# A minibinder against cell division protein ZapC

The starting design, a 94-residue minibinder, sat against ZapC with two helices and a loop, touching mostly the target's own loops.

Target sequence: MIIKPDDRWRWYFDDEQQKLMLDLANGMIFRSRFPSKMLSATAHQSSPFTVDDAALYYGYDEQIRQIDMPSESRAELALNALIAHRFLKPLMPKSWYFEVSHSSTRPYLAQVVETALKDSNEKVLFLVAEVGEQACLCLLAQPQLALFDRTLTFCDPLKIMNDRLSEYHKQSEPRSFLYEKVI

Starting binder: NNENEIIEIIVNAHEKVLDDFKEDIDIPGLKLISVSPSKKSKKGGITLVYKVRRKYLEPAIEYFLDIRKYIKSDFGYPVSFKVEFKGEVLFEAN

Here is the predicted structure of the unmutated complex.
């Protein structure tokens, strides 16, 4: 599936499905995953897909390419990040699942970030949909995450305090055979 | 000392952020019990009382420390809270 922003795209709210929709102007409709109660009042108004929306989408899409996933999943994550940025009501941070990060870098918009679960030290990937001074609105950038009290699925939003976020680094392979060759 | 003991968390905040406090909290055993006008503040202050099981006290403290920072930063309102058990203050952030 190839998704290219078009100035004919339009946001609208579907009252039967209770979902924010994006009309892609080609017979296809993108359905947001967020419950209506999580969306701001502006989500209920028909509006054009703007140049600023397109810029955000491309920014998210570019960064998401760091993660190995199907092209449909990239489009889903990028569009839901845009929806979260533009239409999601403020969330309270829920960061007690994660270890404090030793990173000193500030998170940035569209960044792929990593957290570590406290008990297992499992690394968890998120996409930063919106940057705040103390916390970022993040979307889960992996298929699912089992927490002690609930399960998150791909694109689920979570507000995370900045001090739990670190830079994503691709997993590297050990280079032990290089040392053997030199010696 | 008992994981099932009930601990009180008393939060003082501004009424403008009340709706943010009423969002679902996914900490098992943490419940908002009451909201009342603050006795310590006269300018739109509210007092929220929560109850939590001791087993989940650490995540609850972490949550309130985080939202204290977040609410001050994003909304500009101070938040304080204290943790009480049998009349003793176990933790406090002003």
């Amino acid at each position: 599936m190839i998704i290219k922003p078009d100035d004919r795209w339009r946001w609208y709210f579907d009252d039967e499905q209770q979902k924010l929709m994006l009309d892609l102007a080609n017979g296809m409709i993108f359905r947001s995953r967020f419950p209506s109660k999580m969306l701001s009042a502006t989500a209920h108004q028909s509006s054009p897909f703007t140049v600023d929306d397109a810029a955000l989408y491309y920014g998210y899409d570019e960064q998401i390419r760091q993660i190995d996933m199907p092209s449909e999943s990239r489009a889903e994550l990028a569009l839901n990040a845009l929806i979260a940025h533009r239409f999601l009501k403020p969330l309270m941070p829920k960061s007690w699942y994660f270890e404090v990060s030793h990173s000193s870098t500030r998170p940035y918009l569209a960044q792929v970030v990593e957290t570590a679960l406290k008990d297992s030290n499992e690394k968890v990937l998120f996409l930063v949909a919106e940057v705040g001074e103390q916390a970022c609105l993040c979307l889960l950038a992996q298929p699912q995450l089992a927490l002690f009290d609930r399960t998150l699925t791909f694109c689920d939003p979570l507000k995370i305090m900045n001090d739990r976020l670190s830079e994503y680094h691709k997993q590297s392979e050990p280079r032990s055979f290089l040392y053997e060759k030199v010696i | 000392n008992n994981e099932n003991e009930i601990i009180e968390i008393i939060v003082n905040a501004h009424e403008k952020v009340l709706d943010d406090f009423k969002e679902d909290i996914d900490i098992p055993g943490l419940k908002l019990i009451s909201v009342s006008p603050s006795k310590k503040s006269k300018k739109g202050g509210i007092t929220l009382v929560y109850k939590v099981r001791r087993k989940y006290l650490e995540p609850a403290i972490e949550y309130f420390l985080d939202i204290r920072k977040y609410i001050k930063s994003d909304f500009g309102y101070p938040v304080s809270f204290k943790v009480e058990f049998k009349g003793e203050v176990l933790f406090e952030a002003n």

The binder's first helix reached target Met92, and the following loop ran past target Lys94, Trp96 and Arg150. Its second helix covered target Met92, Pro93, Trp96 and Met161, forming salt bridges to Lys118 and Arg164. Throughout, residues numbered 75 or lower are the binder's, and higher numbers are ZapC's. All structures and binding effects were computed rather than measured.

Each round edited the reference, meaning the best design so far.

## The binder loop and second helix

In round 1, Glu23→Lys + Asp26→Gln + Ser73→Glu seemed to hurt predicted binding badly. Position 23 moved its hydrogen bond from the backbone of target Met92 to that of Pro90. Gln26 replaced salt bridges to target Lys94 and Arg150 with hydrogen bonds to Arg150, and position 73 lost its hydrogen bond to target Glu133. No single edit could be blamed.

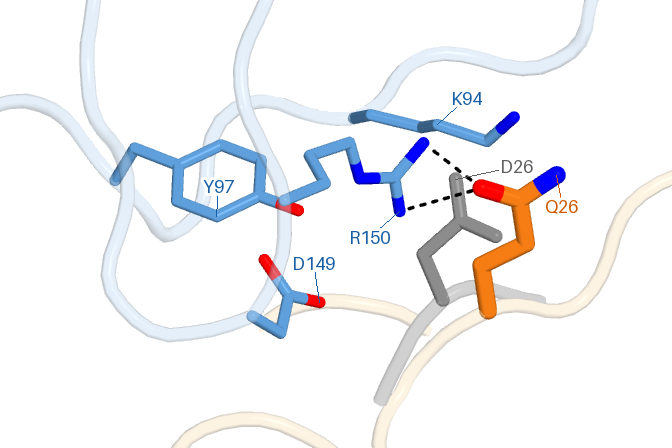
Asp26→Gln near target Lys94 and Arg150, with the old side chain gray, the new one orange and target residues blue. Here and below, any dashes link polar atoms that lie close in one sampled model; the text counts only contacts that most of the models share.

Versus the reference, round 2's Ile27→Lys was predicted to bind about equally well. Isoleucine had rested against target Trp96, whereas lysine only grazed it. Neighboring loop contacts rearranged, perhaps compensating, and the starting design remained the reference.

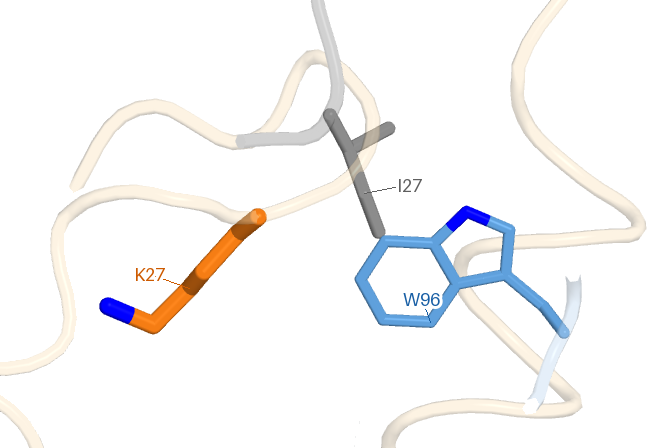
Ile27→Lys beside target Trp96, with the old binder laid onto the new pose.

Ile67→Leu, in round 3, slightly weakened modelled binding. Isoleucine had touched target Met92 and Pro93, but leucine reached only Met92. Binder Ile71 also lost Met92, and Tyr70 lost its hydrogen bond to the target's Leu91 backbone, suggesting that the altered branching disturbed its neighbors.

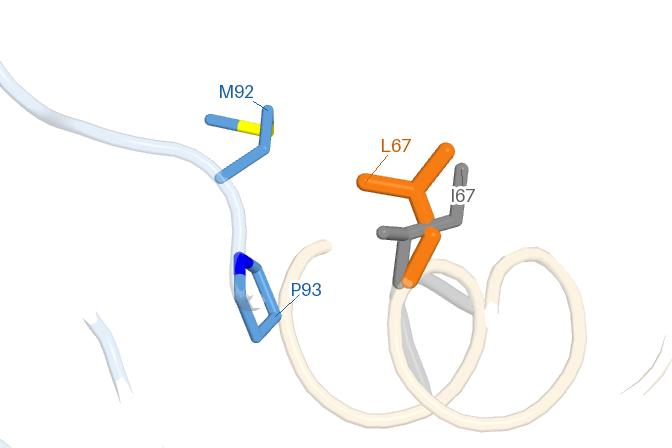
Ile67→Leu beside target Met92 and Pro93.

The thing to know about round 4's Tyr63→Val + Ile67→Val is that it greatly weakened the predicted interaction. Val63 still touched target Trp96, while Val67 kept Met92 and lost Pro93. A small valine may replace an aromatic ring poorly, and it is less comfortable in helices, but neither edit was tested alone.

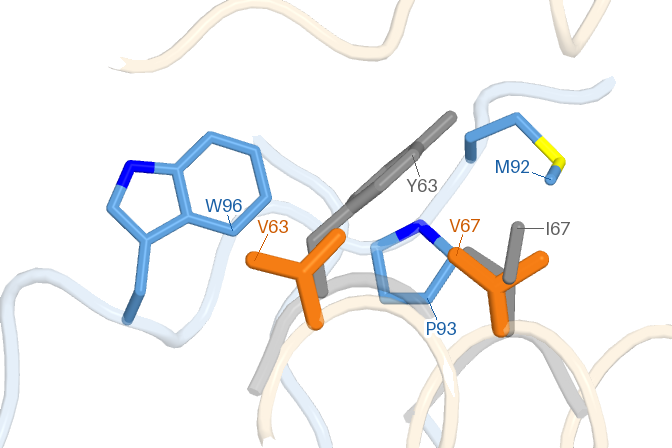
Tyr63→Val + Ile67→Val near target Met92, Pro93 and Trp96.

Round 5's Ile27→Leu + Lys69→Asn + Asp74→Arg appeared to hurt computed binding. Leu27 lost steady contact with target Trp96, and the shorter Asn69 hardly reached Met161, against which lysine had lain. Arg74 met target Pro90, where aspartate had only brushed Glu133, but this apparently did not offset the losses.

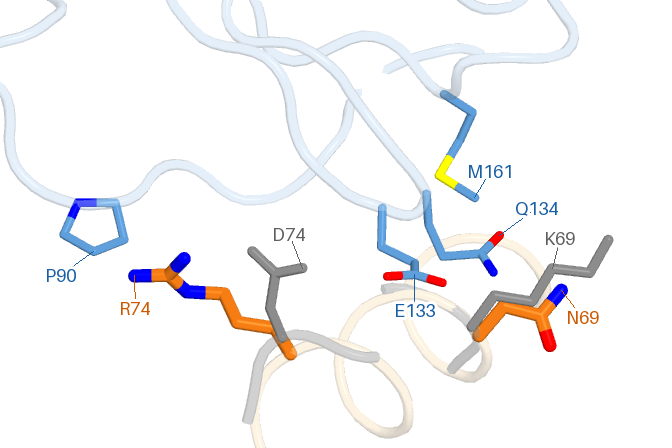
Lys69→Asn + Asp74→Arg near target Pro90, Glu133, Gln134 and Met161.

## Charged residues facing ZapC's lysines and arginines

Compared with the reference, Asp26→Gly in round 6 was predicted to bind better, and it became the new reference. The aspartate's salt bridges to target Lys94 and Arg150 disappeared. In exchange, binder Ile25 made backbone hydrogen bonds to both and settled against Trp96. Glycine permits backbone angles that other residues resist, which plausibly let the loop fit more closely.

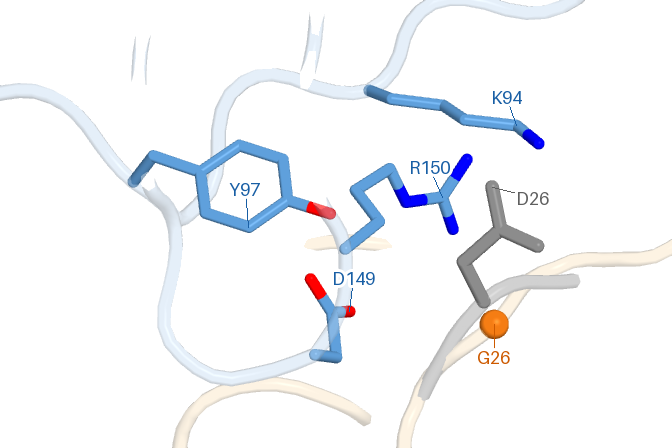
Asp26→Gly near target Lys94, Asp149 and Arg150.

In round 7, Glu62→Arg weakened predicted binding. Glutamate had lain against target Trp96 and formed salt bridges with Lys118 and Arg164. Arginine gave these up and placed a positive charge beside Lys118, while binder Ile25 lost its new contacts. This basic patch probably needed an acidic partner.

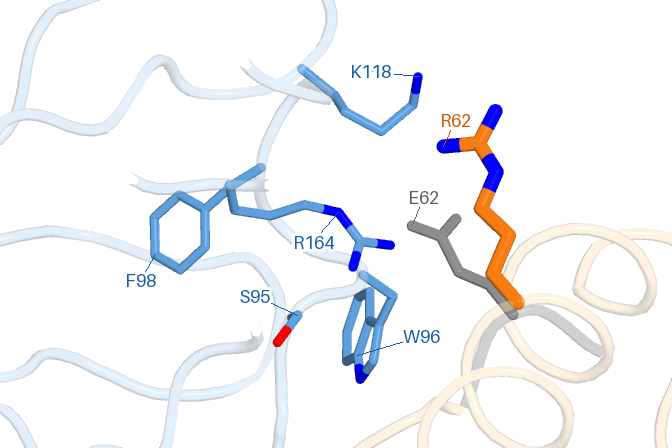
Glu62→Arg near target Trp96, Lys118 and Arg164.

## Around target Pro90 and Met92

The main point about round 8's Asp20→Tyr + Glu23→Arg + Ile71→Trp is that it sharply weakened the modelled interaction. All three original residues had touched target Met92, and Glu23 had also paired with Lys94. The variant could not be placed reliably, so crowding and charge repulsion remained only possible explanations.

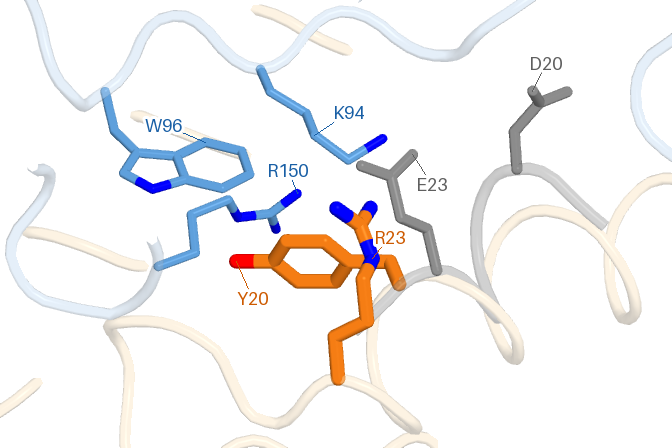
Asp20→Tyr + Glu23→Arg with target Lys94, Trp96 and Arg150, the old binder laid onto the new pose.

In round 9, Asp20→Leu + Ile71→Leu + Phe75→Lys seemed to help predicted binding, and all three edits joined the reference. Asp20 had touched only target Met92, whereas Leu20 spread across Pro90, Leu91 and Met92. Leu71 kept Met92, and Lys75 reached Pro90 where phenylalanine had made no lasting contact. Leucine plausibly suited this nonpolar stretch better than a carboxylate, though the credit belonged to the set.

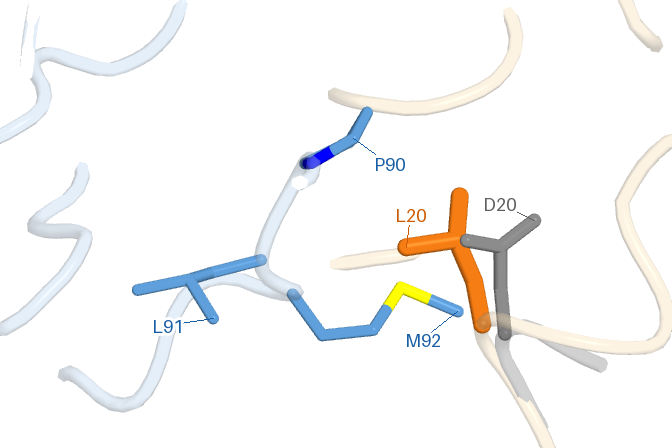
Asp20→Leu beside target Pro90, Leu91 and Met92.

## Between target Met92 and Trp96

Against that reference, round 10's Ile25→Ser + Ile67→Ala was predicted to bind slightly better, and both edits were carried forward. Ser25 made a backbone hydrogen bond to target Trp96, replacing isoleucine's packing there and its bonds to Lys94 and Arg150. Ala67 kept Met92 but lost Pro93, so that contact was apparently dispensable. These exchanges did not clearly explain the small gain.

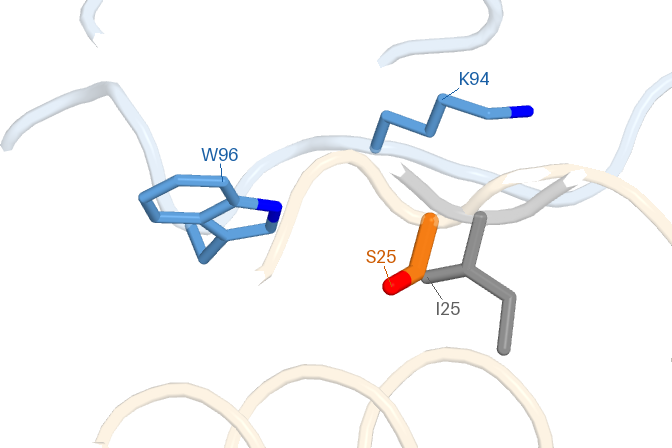
Ile25→Ser near target Lys94 and Trp96.

Ile27→Val, in round 11, left computed binding essentially unchanged and was not kept. Valine, one carbon smaller, preserved the packing against target Trp96. Binder Tyr63 regained Trp96, while Pro28 lost target Phe148.

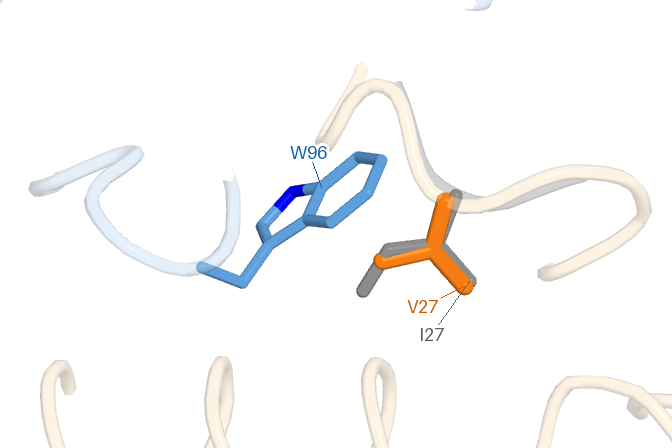
Ile27→Val beside target Trp96.

What mattered about round 12's Phe21→Val + Pro59→Met + Ala67→Leu was that it weakened the predicted interaction. Met59 kept target Trp96 and added Phe148, and Leu67 still touched Met92. However, Val21 scarcely reached Met92, which phenylalanine had covered, and binder Leu20 and Glu23 lost target Leu91. A poorer fit there may have outweighed the added contact.

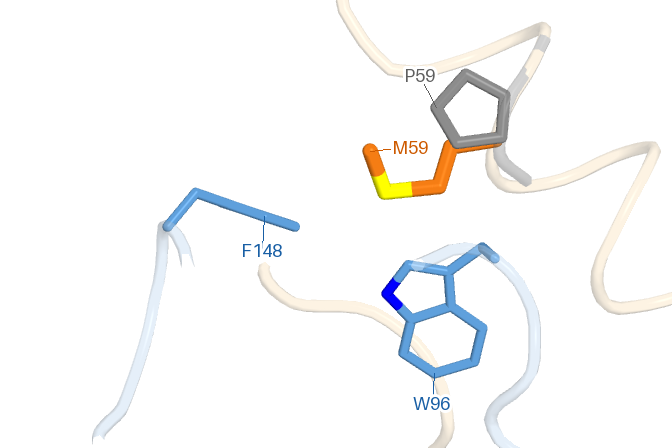
Pro59→Met beside target Trp96 and Phe148.

Round 13's Leu20→Ile + Ser25→Ile seemed to hurt modelled binding. Ile20 held target Met92 but lost Pro90 and Leu91, and binder Glu23 came away from Leu91 and Met92. Ile25 traded the backbone bond to Trp96 for packing there and a backbone bond to Arg150. Leucine's shape may have fitted position 20 better, although the paired edit left this uncertain.

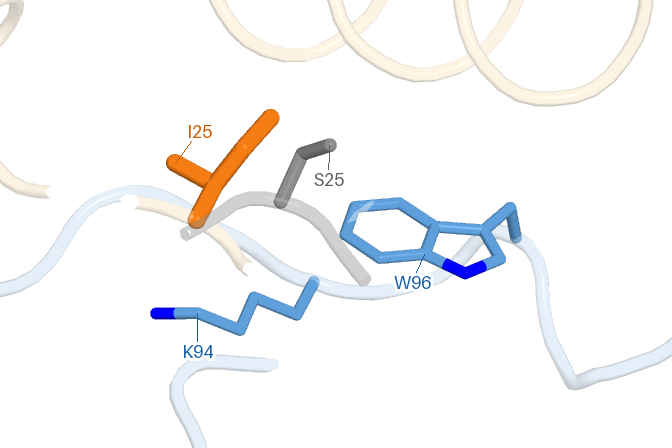
Ser25→Ile near target Lys94 and Trp96.

Versus the reference, Ser25→Asp + Ile27→Phe + Asp66→Phe in round 14 was predicted to bind far worse. Asp25 swapped its backbone bond to target Trp96 for salt bridges with Lys94 and Arg150, and Phe27 added Phe148 to its Trp96 contact. Phe66 touched a broad patch including Pro93, Trp96 and Met161, but gave up the Arg164 salt bridge. Binder Leu20 also lost Leu91 and Met92, suggesting that the added bulk shifted the binder.

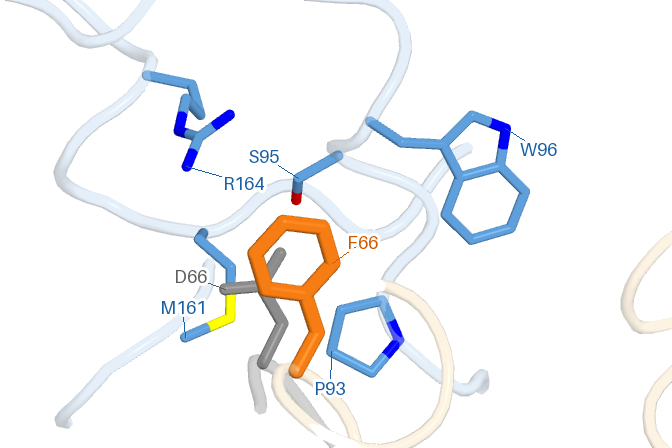
Asp66→Phe among target Pro93, Ser95, Trp96, Met161 and Arg164.

## The whole interface

The best design came from round 10 and was predicted to bind far better than the start. It carried Asp20→Leu + Ile25→Ser + Asp26→Gly + Ile67→Ala + Ile71→Leu + Phe75→Lys.

Final binder: NNENEIIEIIVNAHEKVLDLFKEDSGIPGLKLISVSPSKKSKKGGITLVYKVRRKYLEPAIEYFLDARKYLKSDKGYPVSFKVEFKGEVLFEAN

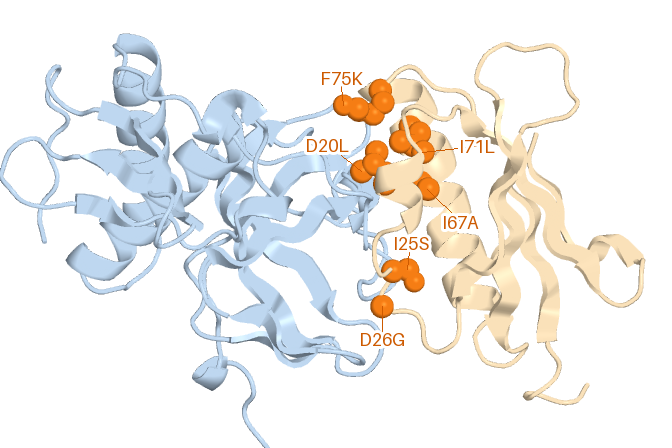
The final complex, with ZapC pale blue, the binder pale orange and side chains that differ from the start as orange spheres.

The predictions favored nonpolar cover for target Pro90, Leu91 and Met92, supplied by binder Leu20, Phe21, Tyr63, a small Ala67 and Leu71, although most of that evidence came from combined edits. They favored acids facing target Lys118 and Arg164, clearly at Glu62 and more tentatively at Asp66. In the binder loop they preferred glycine at 26, even at the cost of salt bridges, while position 27 tolerated valine or lysine.

They disfavored arginine at 62, leucine at 67 to a slight degree, and combinations that shrank Phe21 or Tyr63 or put aromatic bulk at 20, 66 or 71. Extra contacts at one position did not ensure better predicted binding when the fit around target Met92 suffered.